# A nanobody interface with a psyllid lamin-associated protein

## The starting design and how it sits

The starting design is a 115-residue nanobody (VHH) against soluble lamin-associated protein of 75 kDa-like isoform X1 from Psyllidae, of which the sequence here may be one domain. All structures and binding outcomes are computed predictions, not assay measurements.

Target sequence: MKDGWKEVTDKDDTRVYESLLAQYSPSTELNECSFDMADPGDAVCLLWVQGEPAGFCTLKPKGCWIEELSEQYTMLTLDTIFVLPQYRQKGHVLSLLEELMRRQPGEDLGFSSPISSSMYAVLSRFLWSHPEYRTKLWEIQHGGGEGDRELIWYNMRRRNLIHTAGA

Starting design: QVQLQESGGGLVQPGGSLRLSCAASGSISTFWWVGWYRQPPGKQREWVATIVKAGVLYYADSVKGRFAISRDNAKNTVYLQMNDLKPEDTAVYYCNAFGLSENSWGQGTQVTVSS

Predicted complex (target, then binder):
């Protein structure tokens, strides 16, 4: 019985990923991004909860080429992530983040902009619990080169100051 | 834990060639990516080249056209063919295999490009 985040490895898993992607209609601009099919070089993972498919994510490797911009990803990047509503707020995304960072000690992790408000909430919890990663997690534009990346921890603090001042 | 061991480093003159090998103790075909990094003297480790599971190849700008990554899944070995070597290619070269459950690094092999 599959449980947790697992790499897509065969045609059955690929069909599950495609089914979730196809069921996920383009979202409203307020809450969610539309998702394109992963590129051939991307890693694709499925979230399984007691044998049921519950979500997916995609990762871009460092060096992954962006043809339109003639540039490359500067860091491992979580490009898309989607969890079905009934499985949200259960610690699944936190578990993924812990695993990714444990597997790459001392390395940066990028998150493709825009980051949803629900994902910011998860990242806030993660970075409060893991001070060691506050200088390692970046919101990125394009490939996340200099000028195209901001540390999520400090970005959240800036947003809070702006939001608080406006309230 | 898959163990990685690099070999093939050495001293070579500018313009020369070397072929690095990275032998794995187990299957490398299950990793998302396998690749090469290098650490020049006194500098941070930098990415060189990657081969992903599907066979797509990525290279750092500084080595494009001169280096070629390849793999042989039957031998659990990844190769880096380095041509037209320059003094700035001098570094310890590391093999890396990365996946969801494991990130493995080799011990490194020294490449020195000097006249």
């Amino acid at each position: 019985m599959k449980d947790g985040w697992k790499e897509v490895t065969d045609k059955d898993d690929t069909r599950v990923y495609e089914s979730l992607l196809a069921q996920y209609s383009p979202s409203t601009e307020l809450n969610e991004c539309s998702f394109d099919m992963a590129d051939p070089g991307d890693a694709v993972c499925l979230l399984w909860v007691q044998g049921e498919p519950a979500g997916f994510c995609t990762l871009k490797p460092k060096g992954c080429w962006i043809e339109e911009l003639s540039e490359q990803y500067t860091m491992l990047t979580l490009d898309t992530i989607f969890v079905l509503p009934q499985y949200r707020q259960k610690g699944h995304v936190l578990s993924l983040l812990e695993e990714l960072m444990r597997r790459q000690p001392g390395e940066d992790l990028g998150f493709s902009s825009p980051i949803s408000s629900s994902m910011y909430a998860v990242l806030s919890r993660f970075l409060w619990s893991h001070p060691e990663y506050r200088t390692k997690l970046w919101e990125i534009q394009h490939g996340g080169g200099e000028g195209d990346r901001e540390l999520i921890w400090y970005n959240m603090r800036r947003r809070n100051l702006i939001h608080t001042a406006g309230a | 834990q898959v163990q990685l061991q690099e070999s093939g480093g050495g001293l070579v003159q500018p313009g020369g060639s070397l072929r690095l090998s990275c032998a794995a103790s187990g299957s490398i075909s299950t990793f998302w990516w396998v690749g090469w990094y290098r650490q020049p003297p006194g500098k941070q480790r930098e990415w060189v080249a990657t081969i992903v599971k599907a066979g797509v190849l990525y290279y750092a700008d500084s080595v494009k056209g001169r280096f070629a990554i390849s793999r042989d899944n039957a031998k659990n070995t990844v190769y880096l063919q380095m041509n037209d070597l320059k003094p700035e290619d001098t570094a310890v070269y590391y093999c890396n295999a990365f996946g969801l459950s494991e990130n493995s690094w080799g011990q490194g092999t020294q490449v020195t490009v000097s006249s």

Numbering is sequential along each chain, with no antibody scheme applied. In CDR1, W32 rests against target E7, A43, C45 and L59, and W33 against target P61 and L76. Framework W47 meets target G63.

In CDR2, V52 and A54 cover target G41 and P40, K53 forms a salt bridge with target E7, Y58 lies along target P61, G63, C64 and W65, and the Y59 backbone hydrogen-bonds to target Q72. In CDR3, F98 touches target L76 and R103, L100 touches target W5 and K6, and S101 and N103 both hydrogen-bond with target R103.

## Nonpolar contacts across the three loops

Computed for F98->K: weaker binding than the parent, the best design so far. Binder F98 lies against target L76 and R103, while the lysine candidate cannot be placed reliably. Losing the ring and putting a positive charge near an arginine could both contribute.

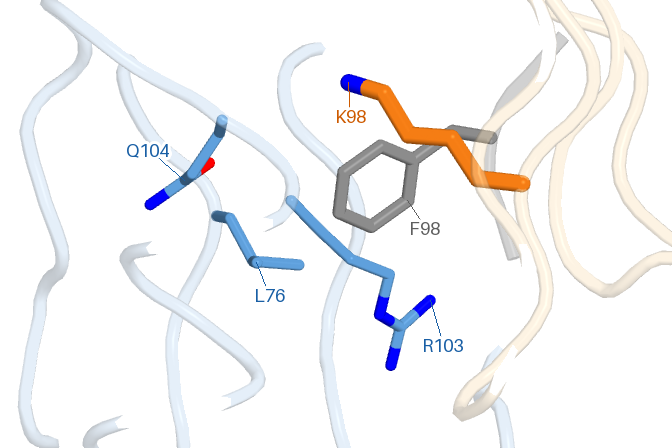
F98->K is shown with the old side chain gray, the new one orange, and target L76, R103 and Q104 blue. Dashes in these pictures mark polar contacts in a single prediction; the discussion ignores those that don't recur across predictions.

Following Y58->K, the complex shows greatly impaired predicted binding. The tyrosine spans target P61, G63, C64 and W65, and no dependable arrangement emerges with lysine. A flexible, charged chain is probably a poor substitute for a flat ring on this surface.

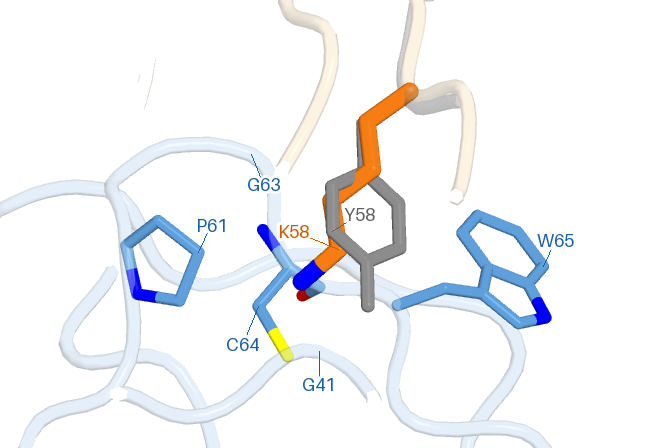
Y58->K is laid onto the parent's pose beside target P61, G63, C64 and W65.

The predicted verdict on W32->G is reduced binding. Glycine removes the whole side chain that meets target E7, A43, C45 and L59. The candidate's position is uncertain, but a largely nonpolar patch presumably loses its cover.

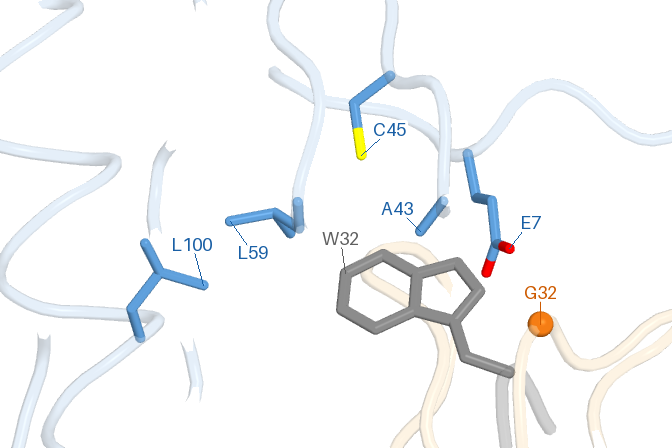
W32->G appears with target E7, A43, C45, L59 and L100.

Computed for A54->G: weaker binding. The alanine touches target P40, and the glycine version has no clear placement. The cost may come from the missing methyl group or from a looser CDR2 backbone.

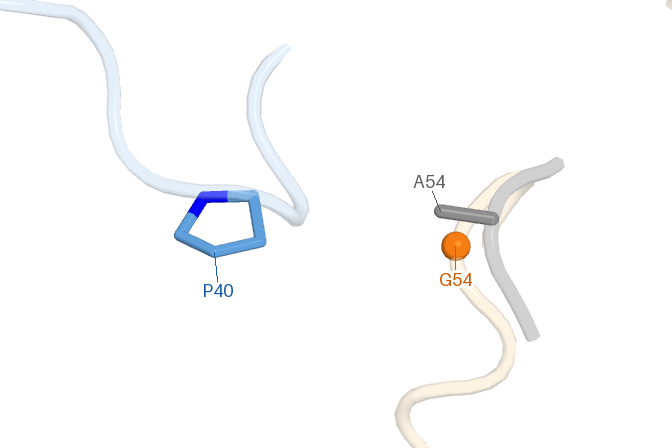
A54->G is shown next to target P40.

Following Y58->W, modelled binding is severely impaired. No trustworthy contacts replace those with target P61 and G63 to W65. Aromatic character alone is apparently insufficient, and the larger indole may not fit.

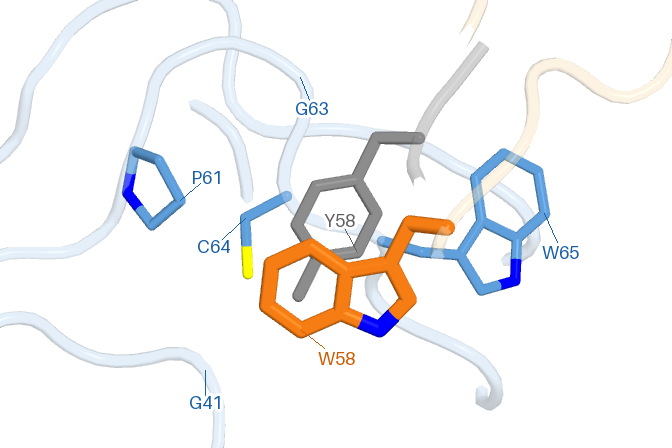
Y58->W is drawn with target P61, G63, C64 and W65.

The computed verdict on L100->H is reduced binding. Binder L100 leans on target W5 and K6, whereas the histidine candidate's docking is unresolved. A polar ring plausibly suits the tryptophan and the lysine's carbon chain less well. The starting design remains the parent.

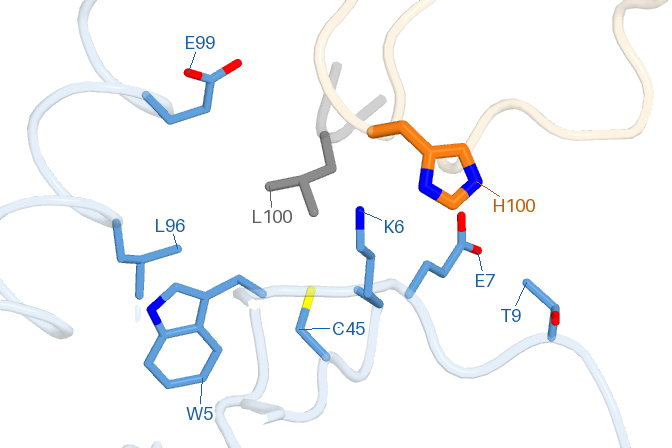
L100->H is overlaid on the parent's pose near target W5, K6 and E7.

## CDR2 and position 101 of CDR3

Computed for K53->R: tighter binding. The salt bridge to target E7 gives way to a hydrogen bond with the backbone of target V8 and contact with T9. Arginine's longer reach and multiple donors may suit this stretch of backbone. This candidate becomes the parent.

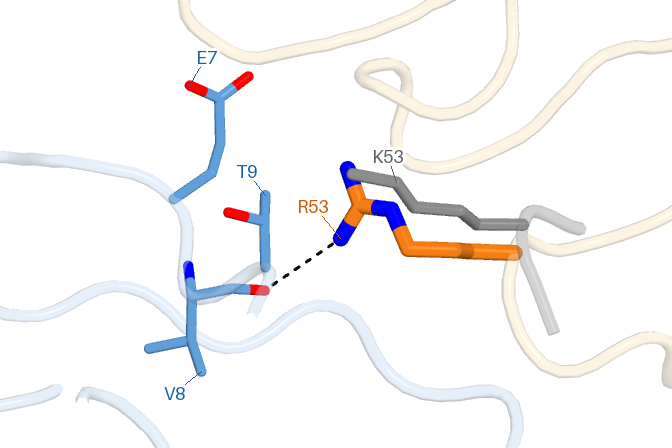
K53->R appears alongside target E7, V8 and T9.

Following Y58->M, the complex shows sharply impaired predicted binding. The tyrosine's fit along target P61 and G63 to W65 has no reliable counterpart in this candidate. A flexible hydrophobic chain seems no more able to replace it than lysine or tryptophan.

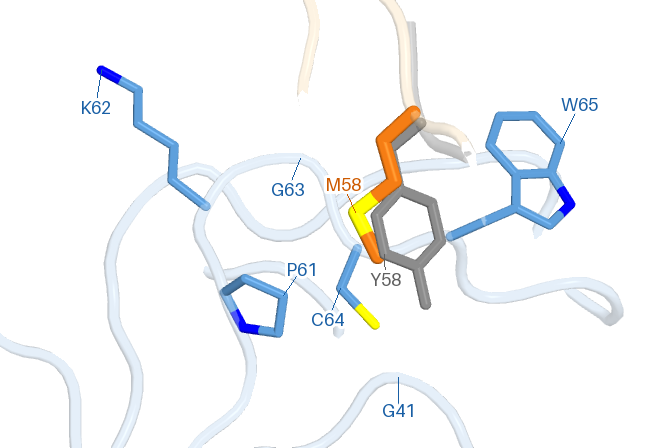
Y58->M is shown with target G41 and P61 through W65.

The modelled verdict on S101->W is greatly reduced binding. Serine bonds to target R103 through its backbone, which tryptophan could also do in principle, yet the complex is poorly defined. The bulky ring may crowd this part of CDR3.

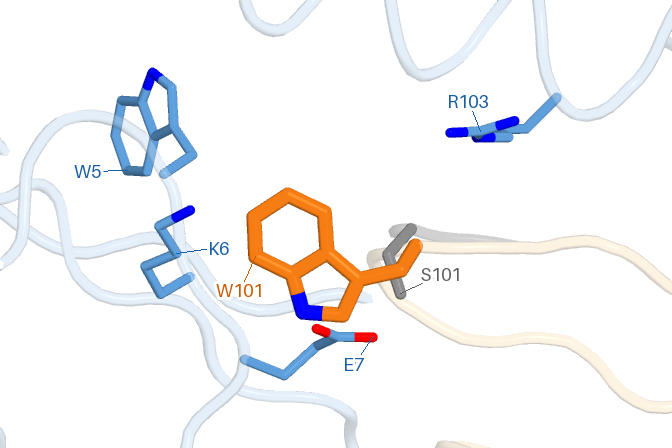
S101->W is superimposed on the parent's pose near target W5, K6, E7 and R103.

Computed for V52->T: much tighter binding. Both residues touch target G41, so the contacts do not explain the gain. Threonine keeps valine's branched shape while swapping a methyl for a hydroxyl, which might sit better beside exposed backbone. T52 joins R53 in the parent.

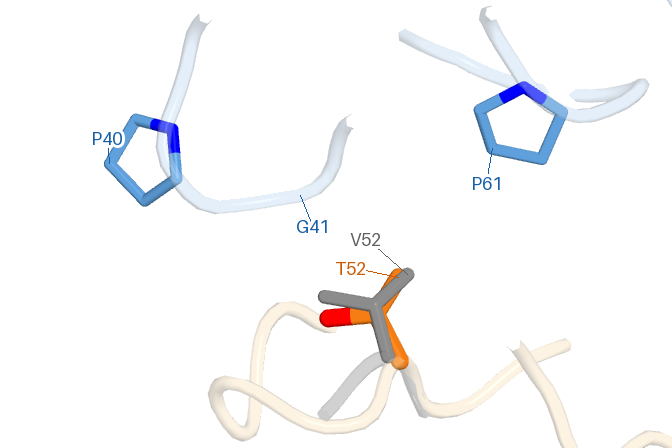
V52->T is drawn beside target P40, G41 and P61.

Following S101->Q, predicted binding is essentially unchanged. The backbone hydrogen bond to target R103 persists, and binder N103 picks up contact with that arginine. There appears to be room for a longer neutral side chain, but the parent keeps serine.

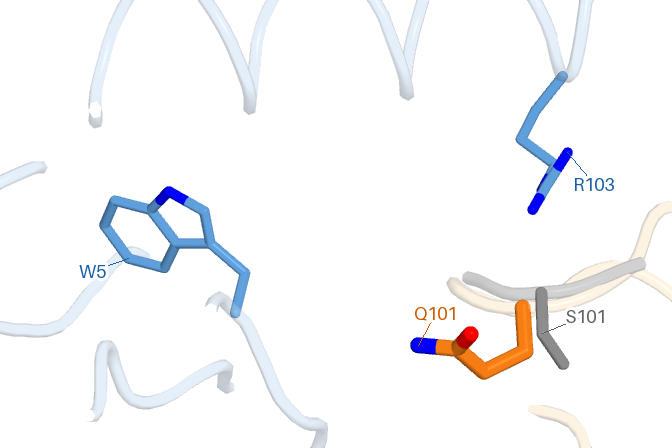
S101->Q appears with target W5 and R103.

The computed verdict on Y59->F is about the same binding. Either residue hydrogen-bonds to target Q72 through its backbone, which probably explains why the hydroxyl is dispensable. The mutation is not carried forward.

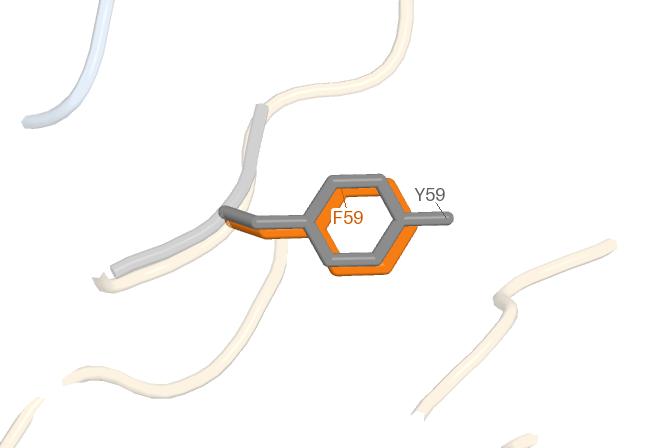
Y59->F is shown with no target residue close enough to draw.

Computed for A54->I: much weaker binding. Isoleucine still meets target P40, and binder R53 gains contact with target T9, so the contacts offer no clear cause. With glycine also losing ground, the position seems to prefer a side chain that is present but small.

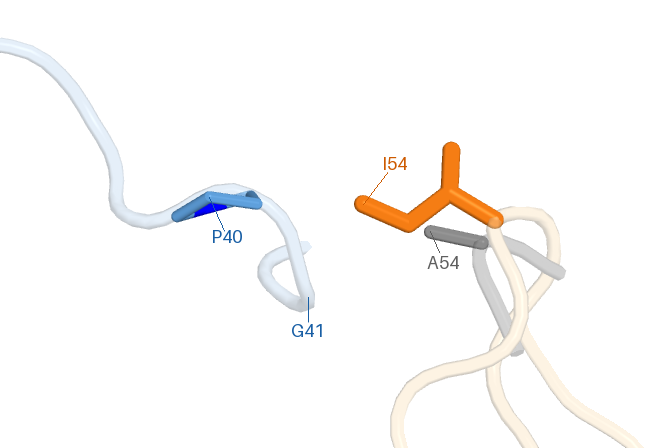
A54->I is drawn with target P40 and G41.

Following Y58->F, the complex shows heavily impaired modelled binding. The ring retains its contacts with target P61, G63, C64 and W65. Only the hydroxyl is removed, which suggests that it matters, although the contacts do not reveal how.

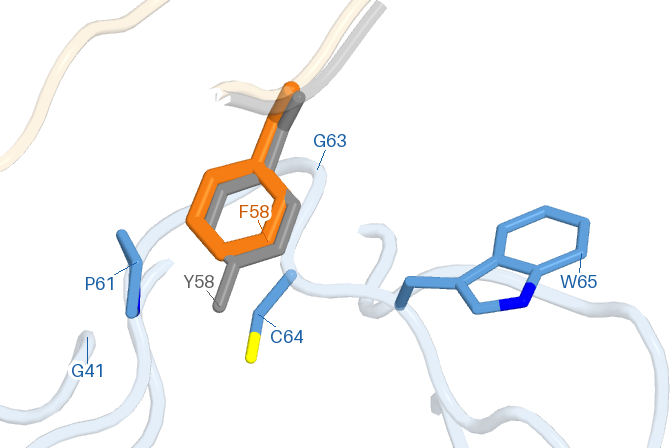
Y58->F appears beside target P61, G63, C64 and W65.

The predicted verdict on S101->D is strongly reduced binding. The backbone bond to target R103 disappears, and the new carboxylate sits close to target E7. Repulsion likely outweighs the contacts gained by binder W33, L100 and N103 with target L59, C45 and R103, respectively.

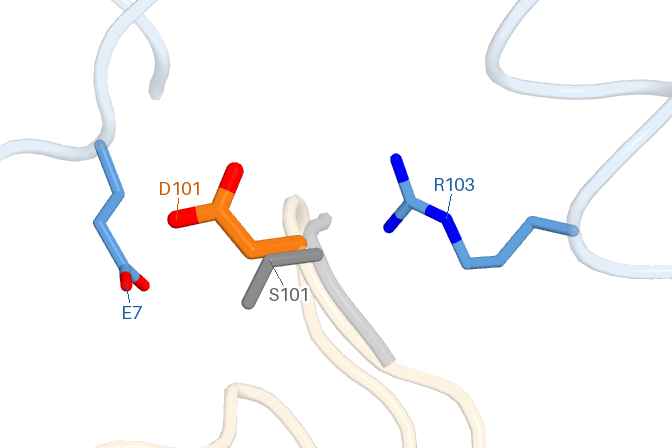
S101->D is shown with target E7 and R103.

## Around target E7 and K62

Computed for W32->Y: much weaker binding. In this parent, the tryptophan reaches target E7, A43, C45, L59 and L100. Tyrosine loses the last two while touching target V44 and hydrogen-bonding to its backbone.

CDR3 contacts change as well: binder L100 gains target C45 and L96, the S101 backbone bonds to target E7, and F98 loses target R103. The additions apparently cannot replace the indole's reach to the two leucines.

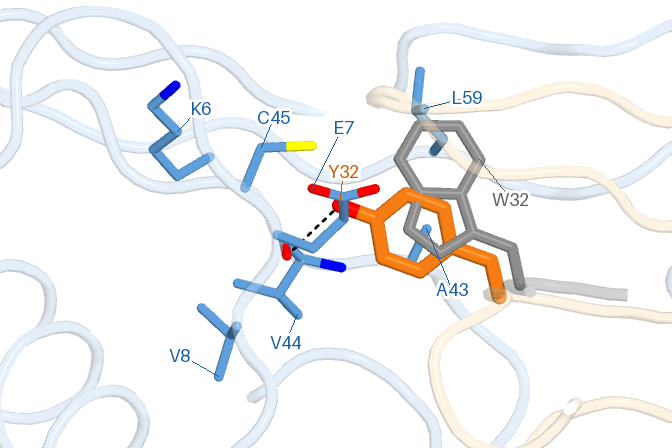
W32->Y is drawn with target E7, A43, V44, C45 and L59.

Following T50->G, predicted binding is greatly impaired. Binder T50 only grazes target K62, yet the glycine candidate has no settled placement. So slight a contact hardly explains the loss, and threonine may instead brace the strand leading into CDR2.

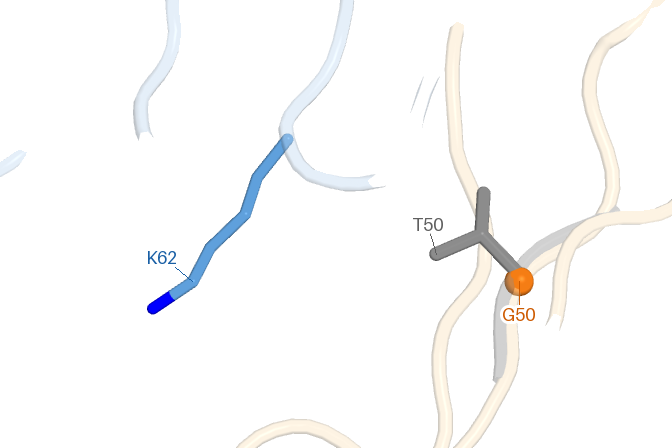
T50->G is laid onto the parent's pose beside target K62.

The modelled verdict on G99->K is improved binding. Glycine only brushes target R103, whereas lysine rests against target E7. Binder W33 also gains target L59, and R53 touches target T9 and hydrogen-bonds to its backbone. A positive charge near the glutamate may help, although no salt bridge is seen. The mutation is kept.

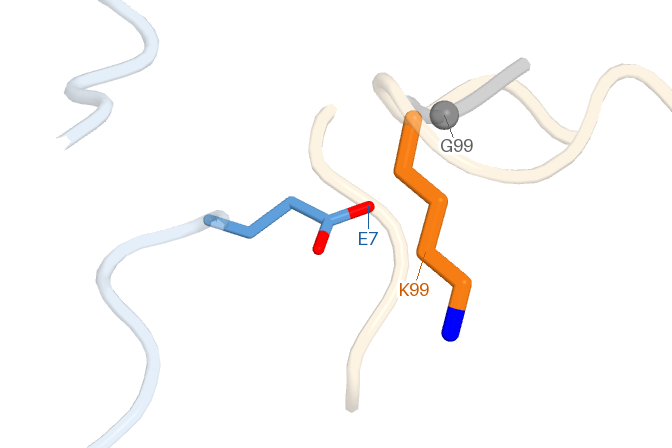
G99->K appears next to target E7.

## The assembled interface

The best design is V52->T/K53->R/G99->K, with a confidently modelled interface and much better predicted binding than the start.

Final design: QVQLQESGGGLVQPGGSLRLSCAASGSISTFWWVGWYRQPPGKQREWVATITRAGVLYYADSVKGRFAISRDNAKNTVYLQMNDLKPEDTAVYYCNAFKLSENSWGQGTQVTVSS

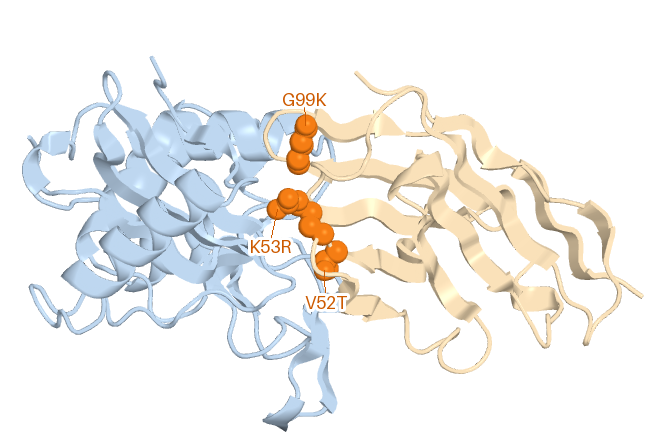
The final complex shows the target in pale blue, the binder in pale orange, and the V52->T/K53->R/G99->K side chains as orange spheres.

## What this target wants from a binder

The predictions favor an aromatic and hydrophobic core: binder W32 against target A43, C45 and L59, Y58 along target P61 and G63 to W65, F98 against target L76 and R103, and L100 by target W5. Position 58 appears to need tyrosine, since lysine, tryptophan, methionine and even phenylalanine are all very costly. Binder W33 also sits broadly against the target, but its replacement is untested.

Around that core, they favor threonine at binder position 52 beside target G41, arginine at 53 reaching the backbone around target V8 and T9, and lysine at 99 against target E7. Binder position 54 does best with alanine, and T50 is worth keeping despite its minimal contact. The backbone-bonded positions allow some latitude, with phenylalanine tolerated at 59 and glutamine at 101.

The predictions disfavor glycine at binder positions 32, 50 and 54, tyrosine at 32, isoleucine at 54, lysine at 98 and histidine at 100. At 101, they argue against both a bulky ring and a negative charge near target E7.